A phenylalanine at the start of a helix marks this site on the DUF600 domain-containing protein from an unclassified Pseudoxanthomonas. Nearby lie a β-strand and several acidic loops. All structures and outcomes here come from computation, with no affinity measured.

Target: MYVRVIMKKIHAFEGVYRLLVQEACSRVPGDAGKIWARSEIFDGVSTTGLYYLSRRNEHRAVYDGIDKLDARFNALHGEFIASGAPPFTAAILSIERTRRFFRDNVSFSVSYSYEDVSDMAFERRTELWLKDIFGRDPDLQFD

Starting minibinder: MAGYDGLDGYPARIRPYRFKLERTLRFIEENPEADAEAVARFAKSGIRARSPALYRDLLLEILAAYDEAERRARR

Predicted complex (target, then binder):
Amino acid sequence: MYVRVIMKKIHAFEGVYRLLVQEACSRVPGDAGKIWARSEIFDGVSTTGLYYLSRRNEHRAVYDGIDKLDARFNALHGEFIASGAPPFTAAILSIERTRRFFRDNVSFSVSYSYEDVSDMAFERRTELWLKDIFGRDPDLQFD
Amino acid sequence: MAGYDGLDGYPARIRPYRFKLERTLRFIEENPEADAEAVARFAKSGIRARSPALYRDLLLEILAAYDEAERRARR
Repeated sequence: MYVRVIMKKIHAFEGVYRLLVQEACSRVPGDAGKIWARSEIFDGVSTTGLYYLSRRNEHRAVYDGIDKLDARFNALHGEFIASGAPPFTAAILSIERTRRFFRDNVSFSVSYSYEDVSDMAFERRTELWLKDIFGRDPDLQFD
Repeated sequence: MAGYDGLDGYPARIRPYRFKLERTLRFIEENPEADAEAVARFAKSGIRARSPALYRDLLLEILAAYDEAERRARR
């Protein structure tokens, strides 16, 4: 019984993860090797940011055309709720993509947070996260 | 070490994103019958909200932060 429940949850997440990675990769330049997507879902609001490291080592943000990526994170959040697990308030998708034999190798990881951070302003939370992943003083460029 | 000039530092870098947020705010105001899904489709952004009013409140918060950053950059 336990094993079947656990395996069903893992299987349901695999499909959503594949779609998340595909959507994030489709929204950044093909030569970007490091990609991050940050989702926050709480208090009736969902926000998604998409970021990548350019071939010139510039940190870039994508704010346009990412409504489907946000929808994919909401689908993942819904899988947590449907499974009876506590839903995350934030998720970080980290993607590494490398060219190999004229094709891309893609690996990813997802980390979750369950903290209520609603008493901190959205832009402040975003700034703190960007400093965490890009270094103490990021030079963020917008697309 | 390069200097920090993200959301706090330089209004020129946020101007296209700011414009997109302002257009979405205007859409909400001009289309009172639009539901939350219609707002999300119009915005094509990474933001969804349970209602257009909640979406508007978040936009106003972000734009206020950008206004403050712009004032500081002029000093």

Mutations are always in the binder, and target residues are marked as such. Each variant is compared with the baseline, the best design so far.

## Variant 1

A40, in helix 2, has no steady target contact. What does A40F do?

Result: It underperforms in silico. F40 packs against target D67 and D70, but S45 and R48 lose hydrogen bonds to D67, and R13 loses its salt bridge to target D139. The ring may crowd out polar contacts.

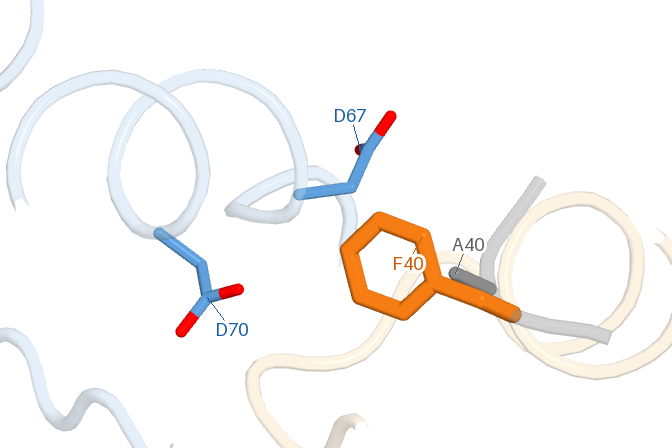
A40F beside target D67 and D70, with the old side chain gray, the new orange and the target blue. Each close-up shows one of several predicted models, with close polar atoms joined by dashes; the discussion ignores those that don't recur across predictions.

## Variant 2

Strand residue I47 grazes target S46, T47 and D70, while I62 in helix 3 packs against target F122 and E123. How does I47L+I62L fare?

Result: The pair is predicted to be deleterious. L47 meets target T47, but the binder shifts, L62 keeps only F122, and L58 trades F122 for target V45. Side-chain shape seems to matter even at equal size.

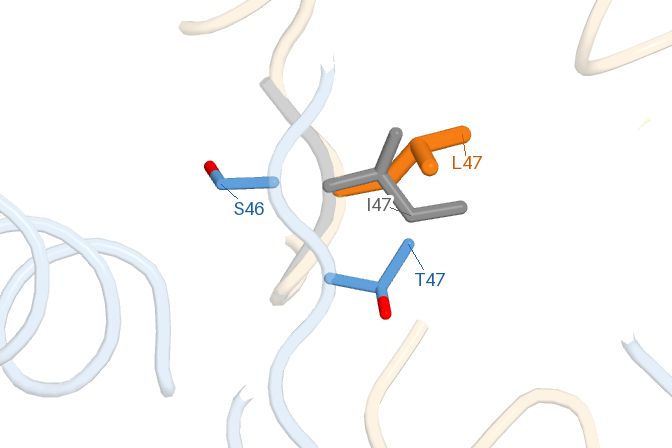
I47L with target S46 and T47.

## Variant 3

In helix 1, R13 forms a salt bridge with target D139, and Y17 lies against target Y63 and F142. Strand residue R48 hydrogen-bonds to target S46 and D67 and pairs with D70. What follows from R13Q+Y17R+R48A?

Result: The variant underperforms badly in silico, with no reliable placement. Removing salt bridges and aromatic packing together may be too much.

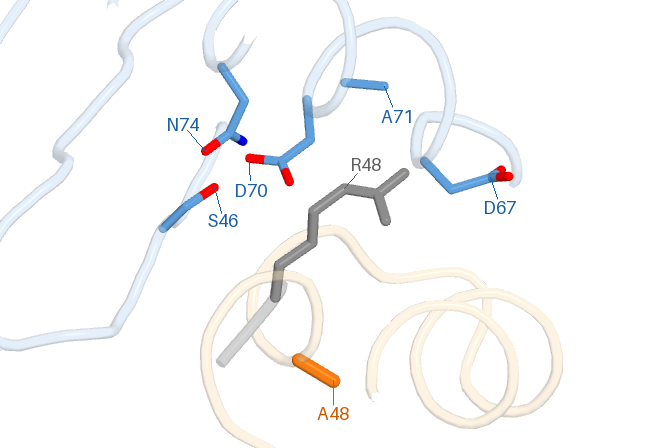
R48A, overlaid on the baseline pose, near target S46, D67 and D70.

## Variant 4

A65, in helix 3, touches target E123. What if it changes along with Y17 and R48, in Y17I+R48Y+A65E?

Result: The prediction is strongly deleterious, and the binding mode is uncertain. E65 might repel E123, though any of the three mutations could be responsible.

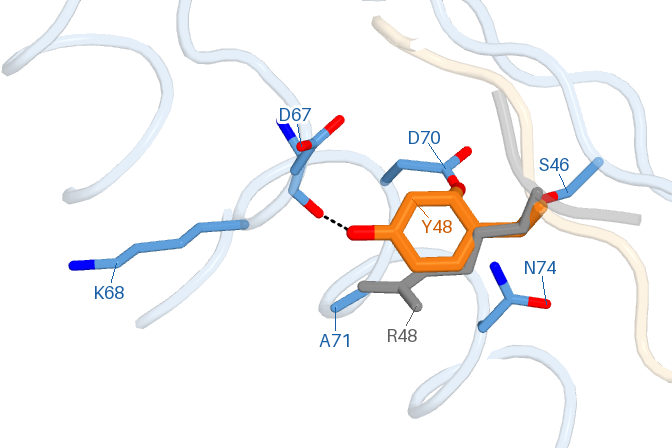
R48Y near target S46, D67 and D70.

## Variant 5

Loop residue A2 makes no steady contact. R50, just past the strand, packs on target G44 and shares a backbone hydrogen bond with it. What about A2L+R50L?

Result: It falls far below the baseline in silico, without a dependable pose. Leucine could make the same backbone bond, so the contacts leave this unexplained.

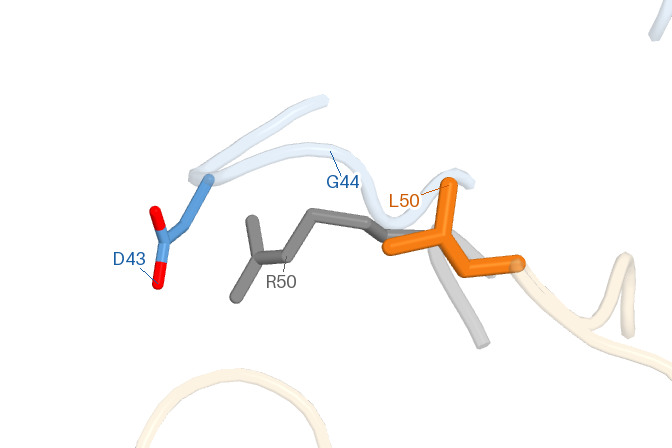
R50L beside target D43 and G44.

## Variant 6

On helix 3, E61 hydrogen-bonds to the backbone of target F122, and A65 touches target E123. How does E61R+A65Y compare?

Result: It outperforms in silico and becomes the baseline. Y65 packs against target E123 and R124 and hydrogen-bonds to E127. R61 has no steady partner, and L58 and I62 lose F122. Tyrosine's reach and a positive charge near this acidic helix may both help.

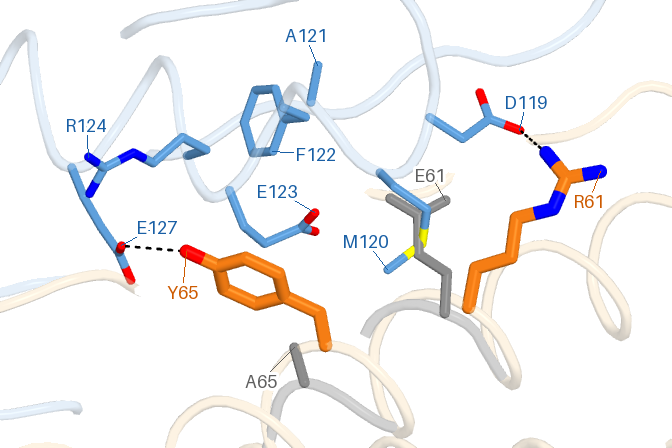
E61R+A65Y facing target F122, E123, R124 and E127.

## Variant 7

In the N-terminal loop, Y4 rests on target E127 and L7 brushes target P138. Does Y4R+L7M change anything?

Result: It is predicted to be neutral, so the baseline stays. Neither new residue holds a contact, suggesting this loop contributes little in this pose.

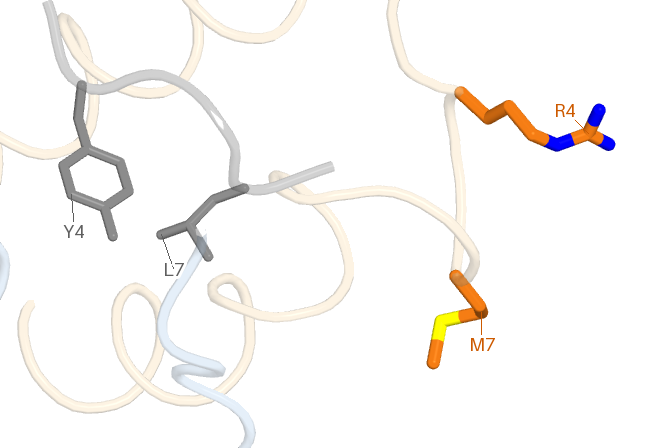
Y4R+L7M, with no target residue close enough to draw.

## Variant 8

I47 only skims target S46, T47 and D70. What happens with I47E?

Result: The mutation is predicted to be beneficial and is carried forward. E47 skims the same residues, while Y65 gains packing on target A121. A polar group may suit this lightly buried spot, but the contacts offer no clear explanation.

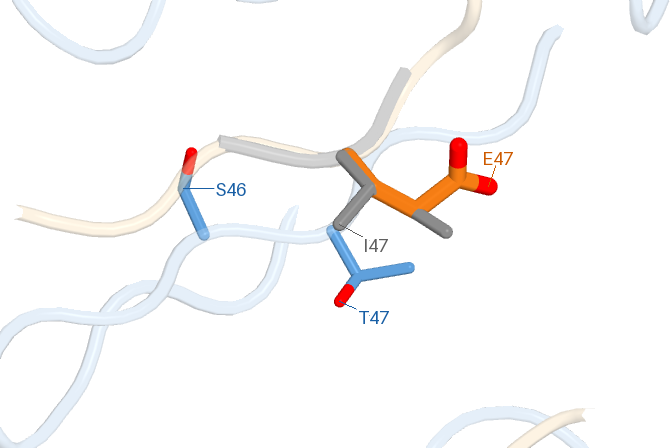
I47E beside target S46 and T47.

## Variant 9

Loop residue K44 makes a backbone hydrogen bond with target G65 and packs on target D67, and R50 lies against target G44. How does K44W+R50E do?

Result: It underperforms severely in silico, and no trustworthy complex emerges. Both mutations remove positive charge near target aspartates, a plausible cause.

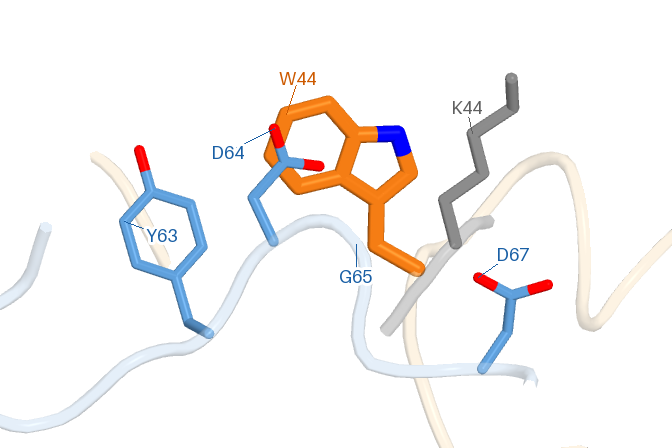
K44W, overlaid on the baseline pose, near target D64, G65 and D67.

## Variant 10

Loop residue S45 bonds to the backbone of target D67, R48 pairs with target D70, and Y65 spans target A121, E123, R124 and E127. What does S45I+R48K+Y65N bring?

Result: A strongly deleterious prediction, with the binder's position unresolved. Losing the tyrosine's reach or crowding the loop with isoleucine could each contribute.

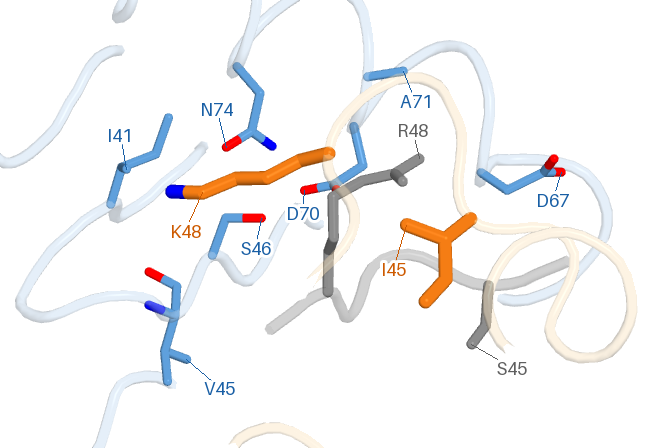
S45I+R48K, overlaid on the baseline pose, near target S46, D67 and D70.

## Variant 11

L54, in helix 3, nestles against target G44 and V45. What is the effect of L54F?

Result: This single mutation is predicted to be highly deleterious, leaving no credible pose. The space probably fits leucine more readily than a rigid ring.

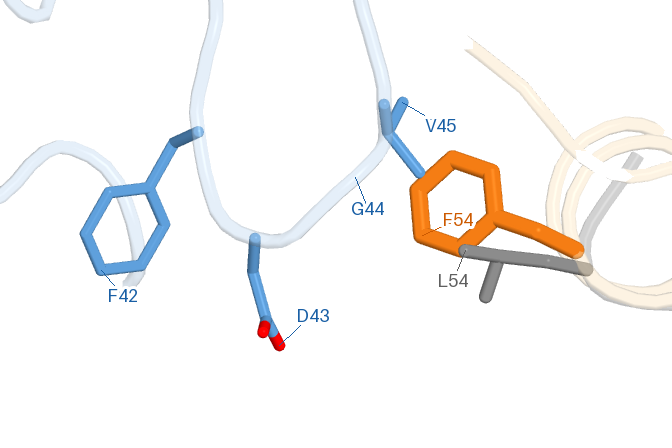
L54F, overlaid on the baseline pose, by target G44 and V45.

## Variant 12

P16 and K20, in helix 1, pack against target Y63. K20 also pairs with target D64, and K44 contacts target G65 and D67. How does P16G+K20M+K44M perform?

Result: It underperforms by a wide margin in silico and cannot be placed reliably. Losing lysines beside an acidic loop is a likely cost, and glycine may loosen the helix.

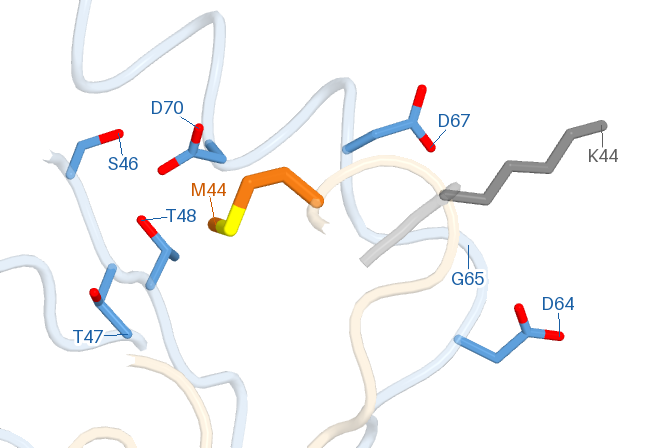
K44M, overlaid on the baseline pose, near target D64, G65 and D67.

## Variant 13

In this baseline Y4 has no steady partner, L7 grazes target E127, and P16 touches target Y63. What comes of Y4F+L7K+P16N?

Result: It is predicted to be deleterious. None of the new residues holds a contact, and R61 loses a salt bridge it makes with target E123 in the baseline. That loss, or the missing proline packing, may explain the drop.

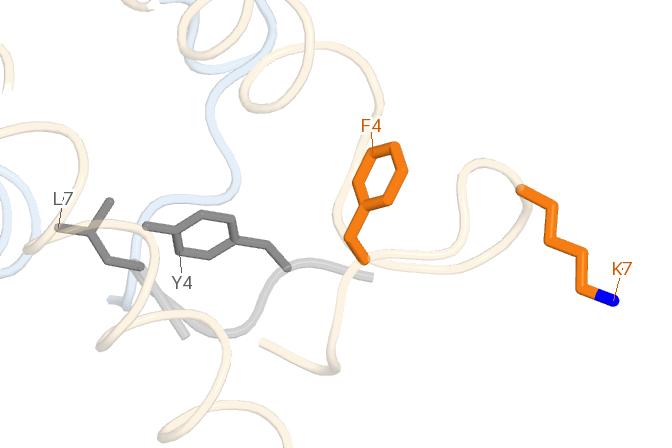
Y4F+L7K, with no target residue within drawing range.

## Variant 14

Loop residue Y10 lacks a steady contact, while R48 engages target S46, D67 and D70. What does Y10H+R48I do?

Result: The variant underperforms heavily in silico, with no settled pose. A branched, nonpolar side chain may sit poorly by these aspartates, though Y10H could also matter.

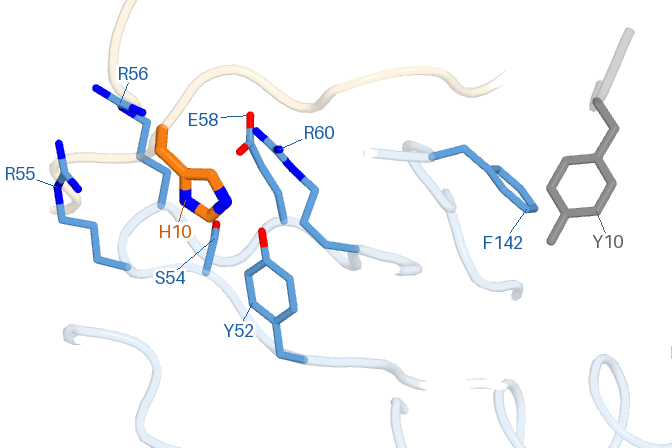
Y10H, overlaid on the baseline pose, near target R55, R56 and F142.

## Variant 15

A40 lightly touches target D67, and R61 pairs with target E123. How does A40K+R61A turn out?

Result: It is predicted to be strongly deleterious, and its docking is uncertain. Alanine cannot form the salt bridge, and lysine may crowd position 40, as phenylalanine seemed to.

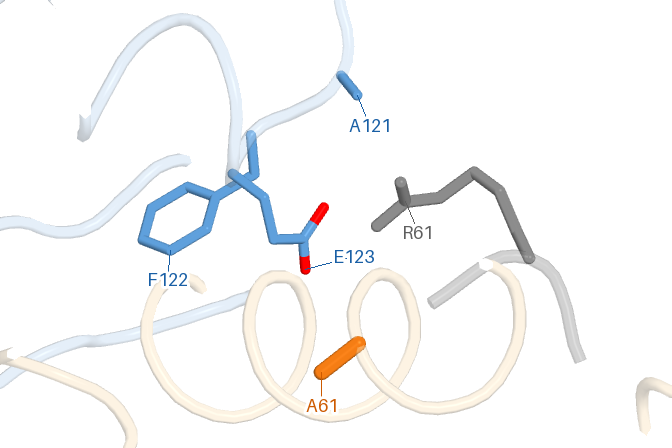
R61A, overlaid on the baseline pose, by target F122 and E123.

## Variant 16

Y10 has no steady partner, R48 engages target S46, D67 and D70, and L58 in helix 3 packs on target V45. What about Y10Q+R48H+L58F?

Result: It outperforms in silico, and all three mutations enter the baseline. F58 packs against target V45, S46, T47 and F122. H48 keeps only the backbone bond to S46, and Q10 stays unengaged. The binder shifts, with I14 and Y17 leaving target F142 and the M1 backbone bonding to target T47, T48 and Y51.

The ring plausibly fills space between the target's strand and helix, though no mutation is isolated. The salt bridge to D70 appears dispensable here.

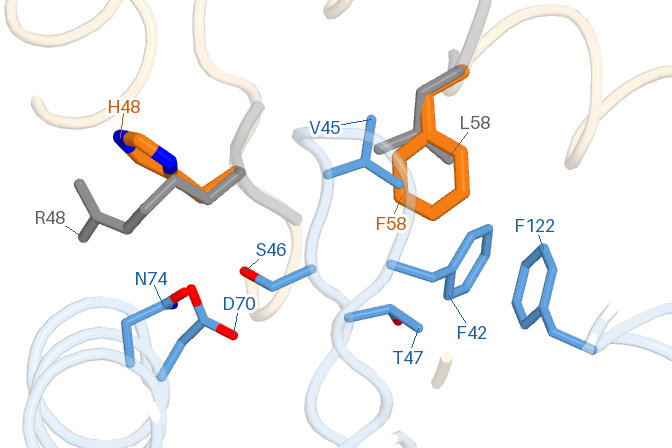
R48H+L58F with target V45, S46, T47, D70 and F122.

## Variant 17

Y4 now lies along target E127, L130, K131, R136 and D137. E47 hydrogen-bonds to target T47, and R61 pairs with target E123. What does Y4E+E47S+R61N do?

Result: It underperforms sharply in silico. E4 and N61 hold no contacts, S47 only brushes the target, and the binder shifts, losing M1's hydrogen bonds. Several anchors go at once, so the cost is probably shared.

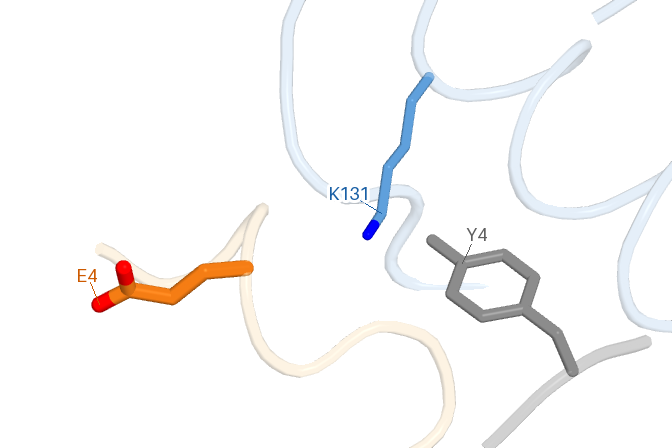
Y4E near target K131, with the old binder laid onto the new pose.

## Variant 18

K44 makes backbone hydrogen bonds with target G65 and I66. What happens with K44L?

Result: On its own it is predicted to be severely deleterious, with no convincing pose. The side chain seems to matter despite those backbone contacts, perhaps through attraction to target D64 and D67. That also fits the tryptophan and methionine variants.

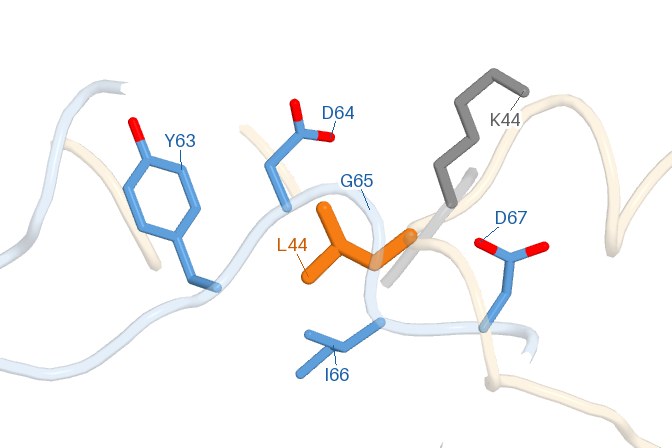
K44L, overlaid on the baseline pose, near target D64, G65, I66 and D67.

## Variant 19

R13 sits near the like-charged target R136, bonds to the backbone of D137 and pairs with D139. L54 packs on target G44 and V45. How does R13T+L54N fare?

Result: It underperforms greatly in silico, and the complex is poorly defined. Losing the salt bridge, the nonpolar packing or both could be responsible.

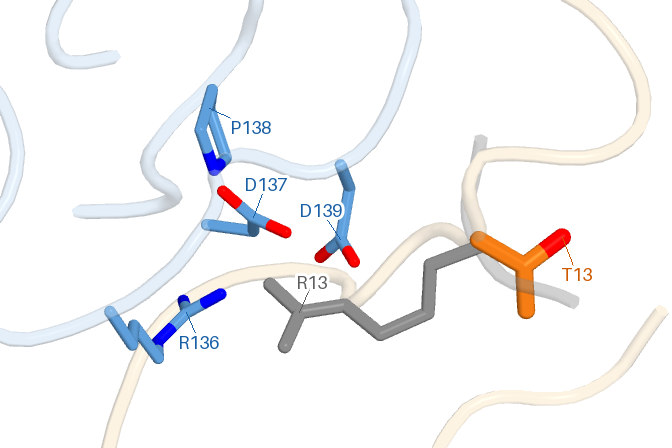
R13T, overlaid on the baseline pose, by target R136, D137 and D139.

## What the target wants

The best design is variant 16, carrying Y10Q+I47E+R48H+L58F+E61R+A65Y. It far outperforms the start in silico, with a confidently modelled interface.

Final sequence: MAGYDGLDGQPARIRPYRFKLERTLRFIEENPEADAEAVARFAKSGEHARSPALYRDFLLRILAYYDEAERRARR

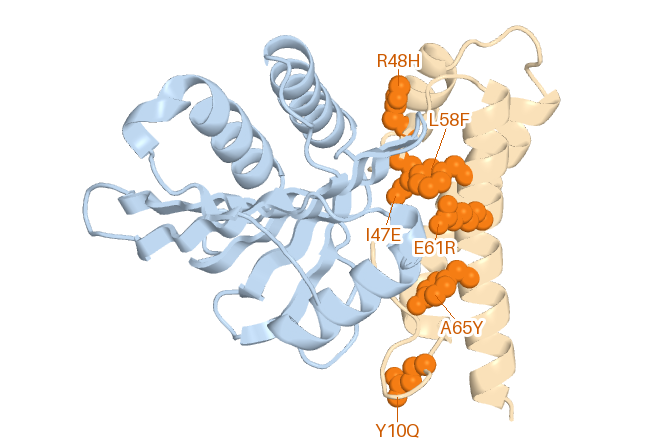
The final complex, with the target pale blue, the binder pale orange and mutated side chains as orange spheres.

The predictions favor a backbone that pairs with the target from binder positions 44 to 50, following target G65 to D67 and G44 to T48. Along it they prefer lysine at 44 and glutamate over isoleucine at 47, and they accept histidine at 48.

On helix 3 they favor leucine at 54 against target V45, and an aromatic ring at 58 reaching target F122. Arginine at 61 and tyrosine at 65 meet target E123 and E127. Elsewhere in the model, R13 and K20 answer target D139 and D64, P16 and Y17 cover target Y63, and M1 and Y4 extend the interface.

The clearest things to avoid, each tested alone, are phenylalanine at 40 or 54 and leucine at 44. Removing positive charge at 13, 20, 50 or 61 also looks unfavorable, although that evidence comes only from combined mutations.